A binder for this site on the bacterial DUF5618 domain-containing protein has to cover a hydrophobic patch while satisfying the polar groups in and around it. Phenylalanine, methionine, isoleucine and valine side chains lie next to a glutamate, arginines, lysines and a stretch of loop backbone, and any polar group that loses its water needs a new partner.

Target sequence: MTRRKTRKIPLTKEEAIAEAKRFLKNAKEILSRADVKYGKIYEDTKIVREAAGIAYLAALKAIDGYLLGKGTEPEKLPISINEYFKAVSKIPRNGKLLANLRVVYENLHIFAYYRGGVSVDMIKAGIKSVEEIIKMLE

Starting design, a minibinder of 69 residues: DEARREAVRRFLNHMTASLEEAIYYVMEAPDFTRQDAIRELRNILDALEDYKDNGDPSGALQSLLAKPR

Predicted complex (target, then binder):
Amino acid sequence: MTRRKTRKIPLTKEEAIAEAKRFLKNAKEILSRADVKYGKIYEDTKIVREAAGIAYLAALKAIDGYLLGKGTEPEKLPISINEYFKAVSKIPRNGKLLANLRVVYENLHIFAYYRGGVSVDMIKAGIKSVEEIIKMLE
Amino acid sequence: DEARREAVRRFLNHMTASLEEAIYYVMEAPDFTRQDAIRELRNILDALEDYKDNGDPSGALQSLLAKPR
């Protein structure tokens, strides 16, 4: 175990937001190579599941960044989606942020990652919501 | 009112996606059986009936998403 591994864990808002952007970019790159049928369906569930999981984590890292910037200790960051929803509900004027997190959870985490859903429109809506979350919190 | 319209939109988007996927698998997946199709269509129908009966698109969607595929 070296000290370089501890440097991979975001300790500041800036590090967490940079990691969120990197994860989102990676998810988009994966999806850009995915074959689509009828303009509506990704053919490869494994590719979609991978991209959706990465994009979902990007949204959570953006929320981590916001909380770190507000003084939350790393060990007190949320560890479940319910805790992330609760944390976001405490942010002033959180209506759009909560709506975007709901889409991210439903479309990327549940529909795509867990259930194997492959609807292009559903995945793109999820990706768009991750983009909005990062934009709101950076 | 905007929140209700968004909840309805999310529900309808999931119903549309589920139906599009079922159609795709019937057309393209040789290992997707008639019983698989019936199960998927039944789940969609159950969610629509839940929404129709209760007027709660978010609850109907949560119930659908909790079901195994």

All structures and binding effects here come from computation, and none from measurement.

In the starting model, binder helix 1 supplies most of the interface. Its R10 forms a salt bridge with target E106, its H14 and A17 cover target F111 and M122, and its E21 hydrogen-bonds to the backbone of target V118 and S119. Farther along, binder Y24, M27 and E28 meet the target loop around Y38. Binder L65 in helix 3, with K67 and R69 in the tail, engages target R115. Each design is compared with the parent, meaning the best design so far.

Y24->I, E28->N and K67->R together rank far worse than the starting design. In the parent, Y24 lies against target K37, Y38 and I41, E28 hydrogen-bonds to target Y38, and the K67 backbone bonds to target R115. The new design has no reliable placement on the target. Changing both 24 and 28 may loosen the hold on the Y38 loop, but the swaps cannot be judged separately.

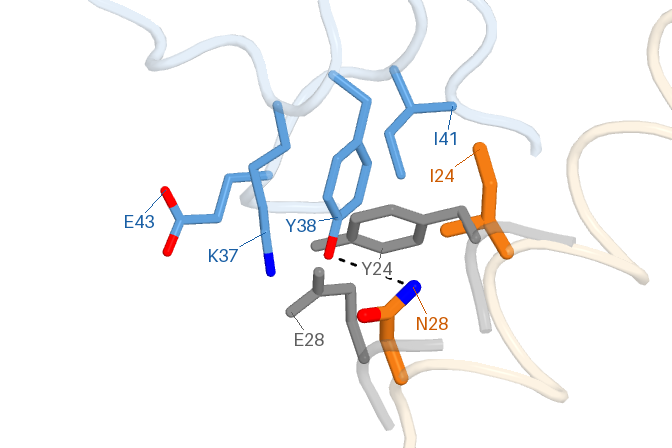
Y24->I and E28->N beside target K37, Y38, I41 and E43, with old side chains gray, new ones orange and target residues blue. Each close-up shows one of several predicted models, with close polar atoms joined by dashes; the text counts only contacts that most of the models share.

Pairing A17->V with L61->H gives a large predicted loss. The parent's A17 sits against target F111 and M122, while L61 in helix 3 only grazes target E106. Branched valine may crowd a space that fits a methyl group, or polar histidine may disturb helix 3. With no dependable model of the new complex, both remain guesses.

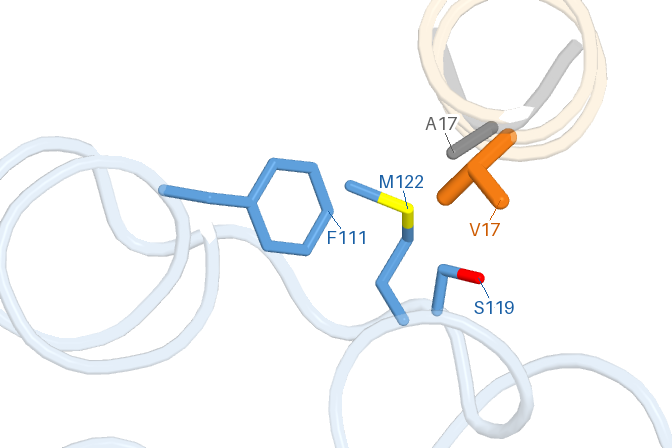
A17->V overlaid on the parent's pose, with target F111, S119 and M122.

With H14->I, E28->N and R69->W, the design ranks far worse, and its binding mode is unresolved. Binder H14 normally touches target E106, F111 and M122 while hydrogen-bonding to N107. Isoleucine offers hydrophobic surface but cannot make that side-chain bond. The other swaps alter residues that bond to target Y38 and R115, so any of the three could contribute.

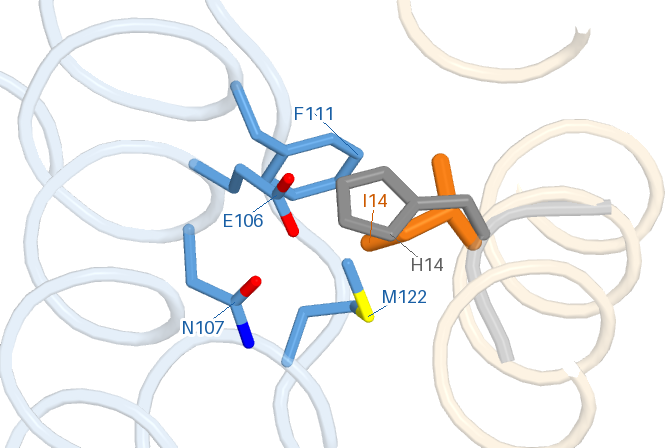
H14->I overlaid on the parent's pose, with target E106, N107, F111 and M122.

L64->F alone ranks better and becomes the parent. This helix 3 position makes only glancing contact with target R115, whether it holds leucine or phenylalanine. The contacts do not explain the gain, though the larger ring might steady the binder's own packing near the end of the helix.

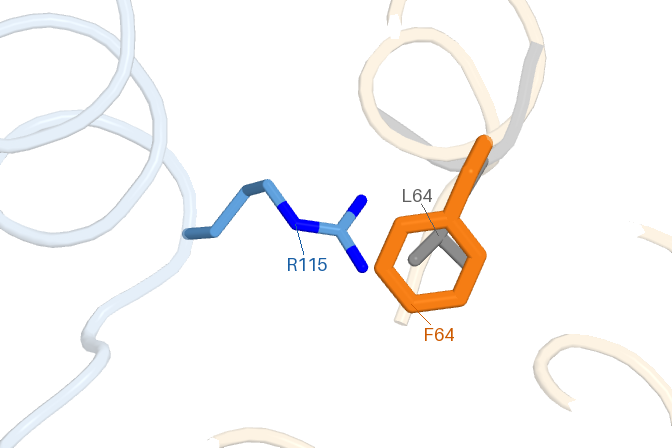
L64->F beside target R115.

The swap E21->S brings a predicted loss. In helix 1, glutamate lies along target F111, G117 and V118 and hydrogen-bonds to the backbone of V118 and S119. Serine keeps only the V118 bond. Elsewhere, binder Y24 and Y25 gain bonds to the backbone of target E43 and G116, respectively, but binder R10 leaves target R102 and binder H14 leaves target F111. The longer side chain, with a carboxylate suited to backbone amides, probably seats the helix better.

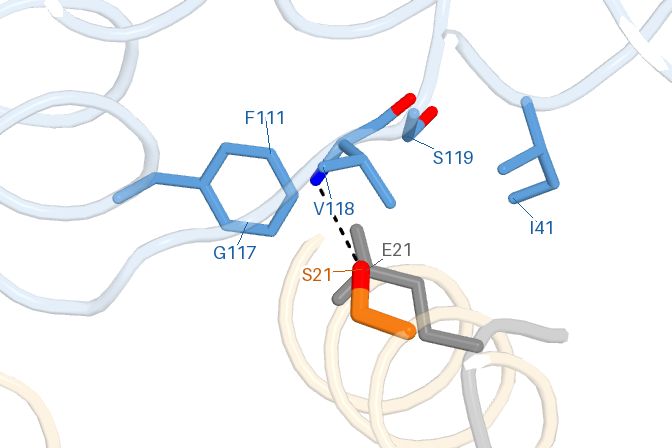
E21->S with target I41, F111, G117, V118 and S119.

A17->S combined with E21->L ranks far below the parent, and no trustworthy pose emerges. Serine puts a hydroxyl where alanine meets the nonpolar target F111 and M122, while leucine cannot replace glutamate's bonds to the target loop backbone. Polarity therefore seems mismatched at both positions, although their shares of the loss are unknown.

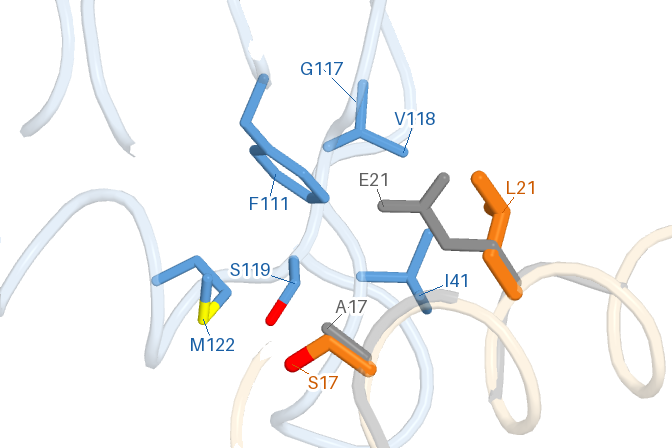
E21->L and A17->S overlaid on the parent's pose, with target I41, F111, G117, V118, S119 and M122.

N43->D yields a predicted gain and is carried forward with F64. Neither asparagine nor aspartate at this helix 2 position keeps any contact with the target, so the interface offers no direct explanation. The added negative charge could act within the binder, or at a distance on a site rich in lysine and arginine.

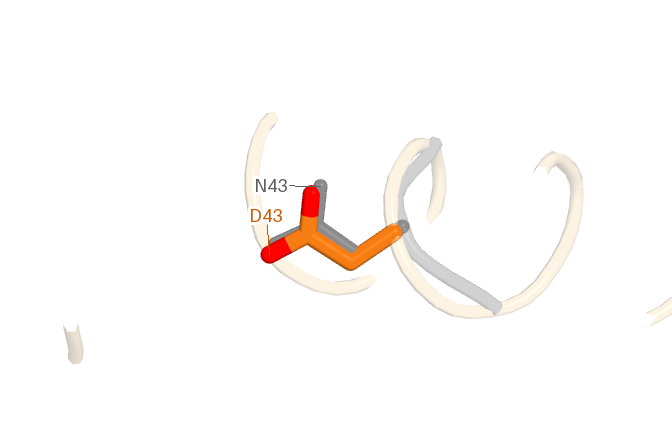
N43->D, with no target residue near enough to draw.

On its own, R69->W ranks far worse. The parent's terminal arginine rests against target R115 and hydrogen-bonds to its backbone, despite their like charges. Tryptophan stays in contact and removes the repulsion, but loses the bond, which suggests that the bond outweighs the charge penalty. This swap may also have contributed to the earlier loss with H14->I and E28->N.

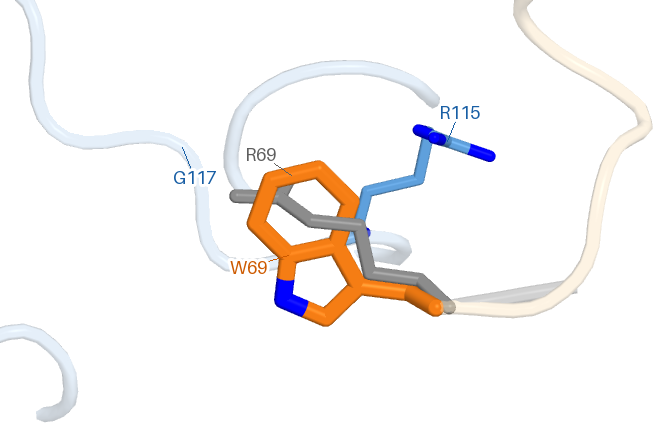
R69->W beside target R115 and G117.

S63->G leaves the ranking essentially unchanged, and the parent stays. This helix 3 position has no persistent target contact before or after. Glycine often destabilizes a helix, but no such cost is evident here.

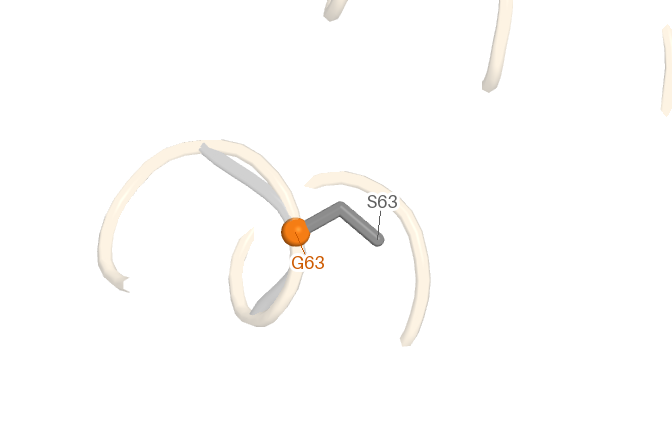
S63->G, with no target residue close enough to show.

The E20->R design ranks about level with the parent and is not kept. Glutamate in helix 1 only brushes target K40, whereas arginine lies against both K40 and I41. It also brings its positive charge close to that lysine, so the added contact and the repulsion may cancel.

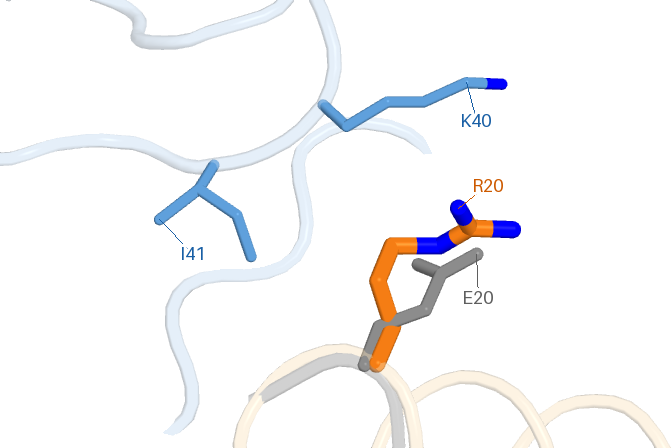
E20->R beside target K40 and I41.

For K67->E, the result is a large predicted loss. Both residues hydrogen-bond to target R115 through the binder's backbone, so the direct contacts do not account for it. An acid might even seem a natural partner for that arginine. The charge reversal may instead change how the tail arranges itself, but this is speculation.

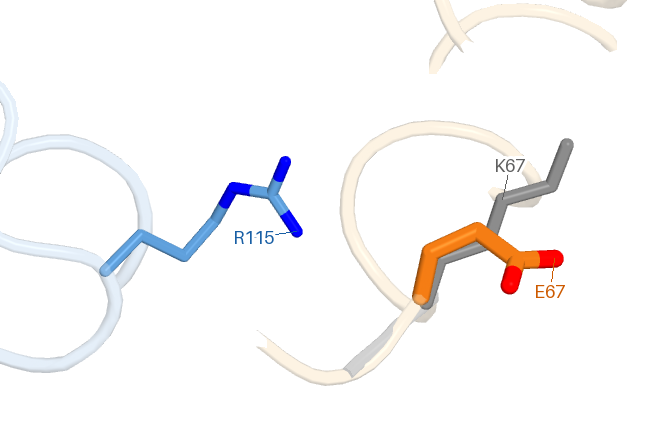
K67->E beside target R115.

Together, N13->S and A29->K rank better, and both join the parent. Binder position 13 in helix 1 skims target M122 with either side chain, and position 29, in the following loop, has no lasting target contact. A smaller residue might let the helix settle more easily over M122, but the contacts show no clear cause, and neither swap can take the credit alone.

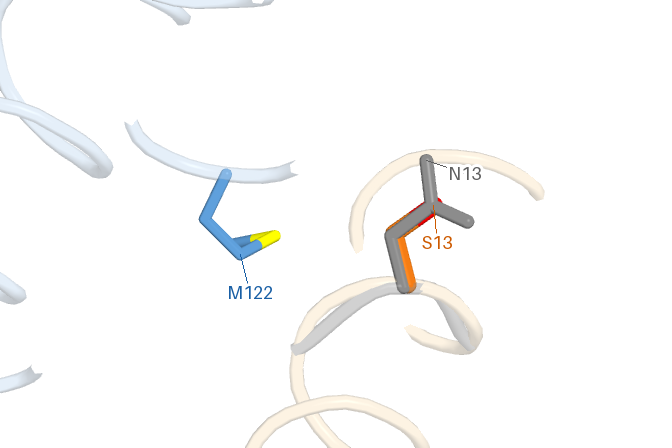
N13->S beside target M122.

T16->V makes no appreciable difference to the ranking, so threonine stays. The swap replaces a hydroxyl with a methyl group and preserves the branched shape. Although it lies in helix 1 next to A17, neither side chain engages the target consistently, which probably explains the tolerance.

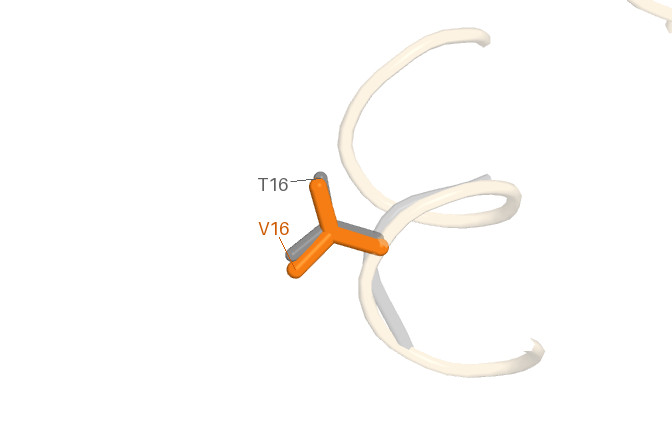
T16->V, with no target residue within drawing distance.

A design carrying M27->A, D31->E and K52->R ranks about the same, and the parent is retained. Alanine gives up methionine's contact with target Y38. The other swaps, in a loop and in helix 2, conserve charge and make no regular target contact. The methionine contact looks dispensable, unless those swaps mask a cost.

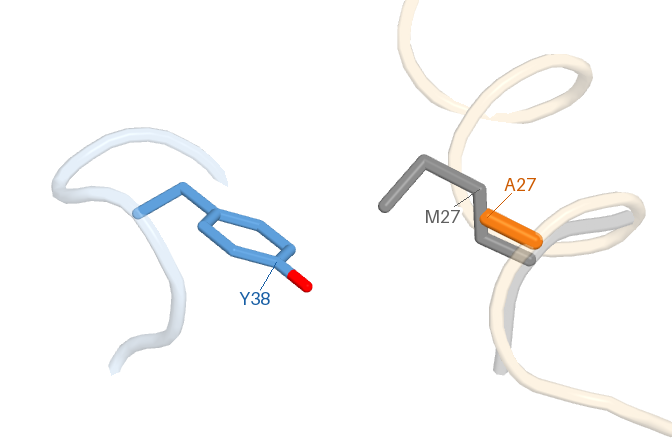
M27->A beside target Y38.

E6->A, M27->A and Q35->R also come out even with the parent and are not carried forward. Binder position 6 loses a faint touch on target A99, position 27 again lets go of target Y38, and position 35 in helix 2 stays out of the interface. The backbone of binder F64 gains a hydrogen bond to target R115. A second neutral result with different companions strengthens the inference that M27 contributes little.

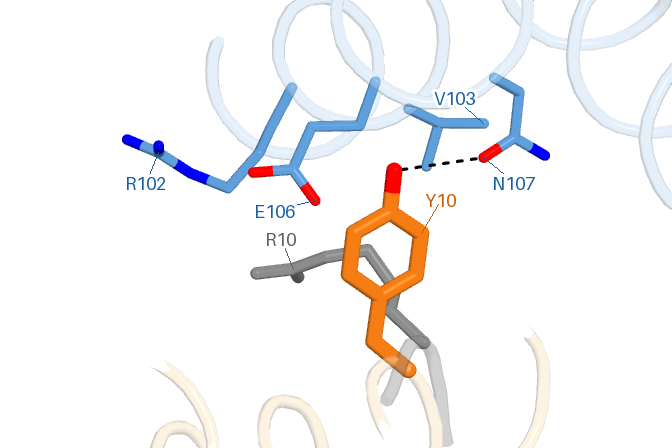
M27->A in this design, with target Y38.

Combining R10->Y with L65->W produces a large predicted loss. In the parent, R10 lies against target R102 and V103 and pairs with E106, while L65 covers target E106 and I110 and bonds to R115 through its backbone. Tyrosine cannot form the salt bridge, and tryptophan may be too bulky for its place. The design cannot be positioned with confidence, leaving either explanation open.

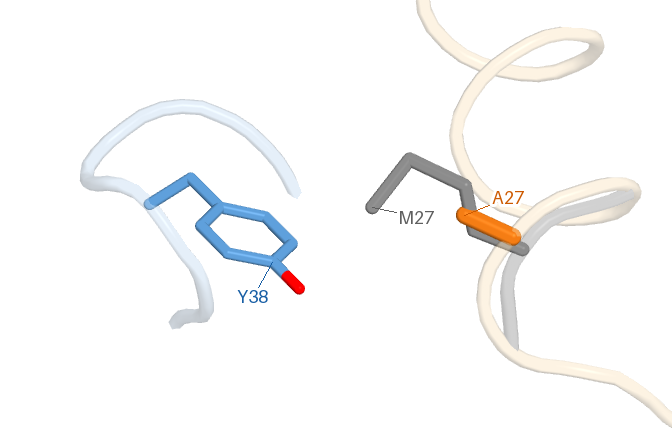
R10->Y with target R102, V103, E106 and N107.

The swaps E6->F, E28->D and L65->F rank better as a set and are all kept. Binder F6 lies on target A99 and V103, where glutamate hardly reaches A99. Binder D28 retains the packing and hydrogen bond with target Y38 and adds a salt bridge to K37. Binder F65 preserves leucine's contacts and also leans on target R115, a favorable kind of neighbor for an aromatic ring. Elsewhere, binder R10, S13 and Y25 gain close contact with target E106, M122 and V118, respectively. Each swap has a plausible benefit, but none is isolated.

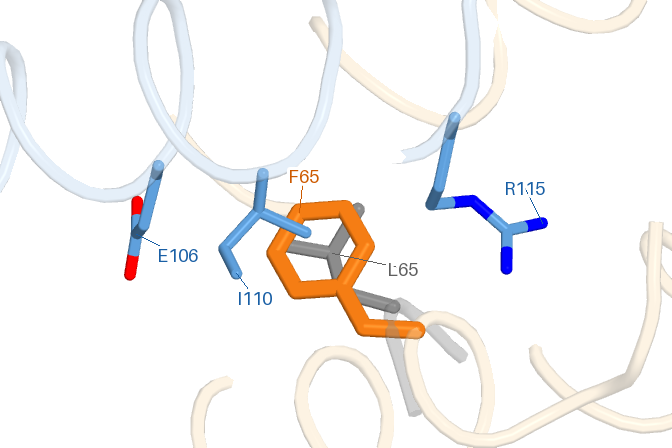
L65->F with target E106, I110 and R115.

This last design is the best overall: DEARRFAVRRFLSHMTASLEEAIYYVMDKPDFTRQDAIRELRDILDALEDYKDNGDPSGALQSFFAKPR

It carries E6->F, N13->S, E28->D, A29->K, N43->D, L64->F and L65->F. It ranks far better than the start, and its interface is predicted with confidence.

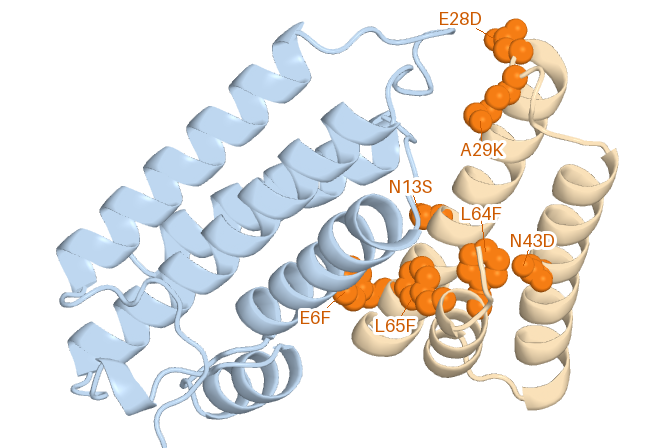
The final complex, with the target pale blue, the binder pale orange and the side chains that differ from the start as orange spheres.

Against this target, the predictions favor a helix that matches polar and nonpolar groups along its length. At its center, binder H14 and a small A17 cover target F111 and M122, with the histidine also bonding to N107. On either side, binder R10 pairs with target E106, and binder E21 reaches the backbone of target V118 and S119. A single swap supports glutamate at 21, while the case for 10, 14 and 17 rests on contacts and combined swaps.

Toward the edges, the best model places a hydrophobic residue at binder position 6 over target A99 and V103, and a tyrosine at 24 and an acid at 28 against the target's Y38 loop. Around target R115, it uses phenylalanine at binder position 65, lysine at 67 and a hydrogen-bonding arginine at 69. Binder F64 and D43 each bring a predicted gain with little or no target contact, so positions outside the main interface also deserve attention. Binder positions 16, 20, 27 and 63 tolerate the swaps tried.

The predictions disfavor shortening binder E21 to serine, reversing the charge at 67 and placing tryptophan at 69. Less directly, they argue against a larger or polar residue at 17, removing the ring at 24, and giving up the side-chain salt bridge or hydrogen bonds at 10, 14 and 21 for hydrophobic bulk.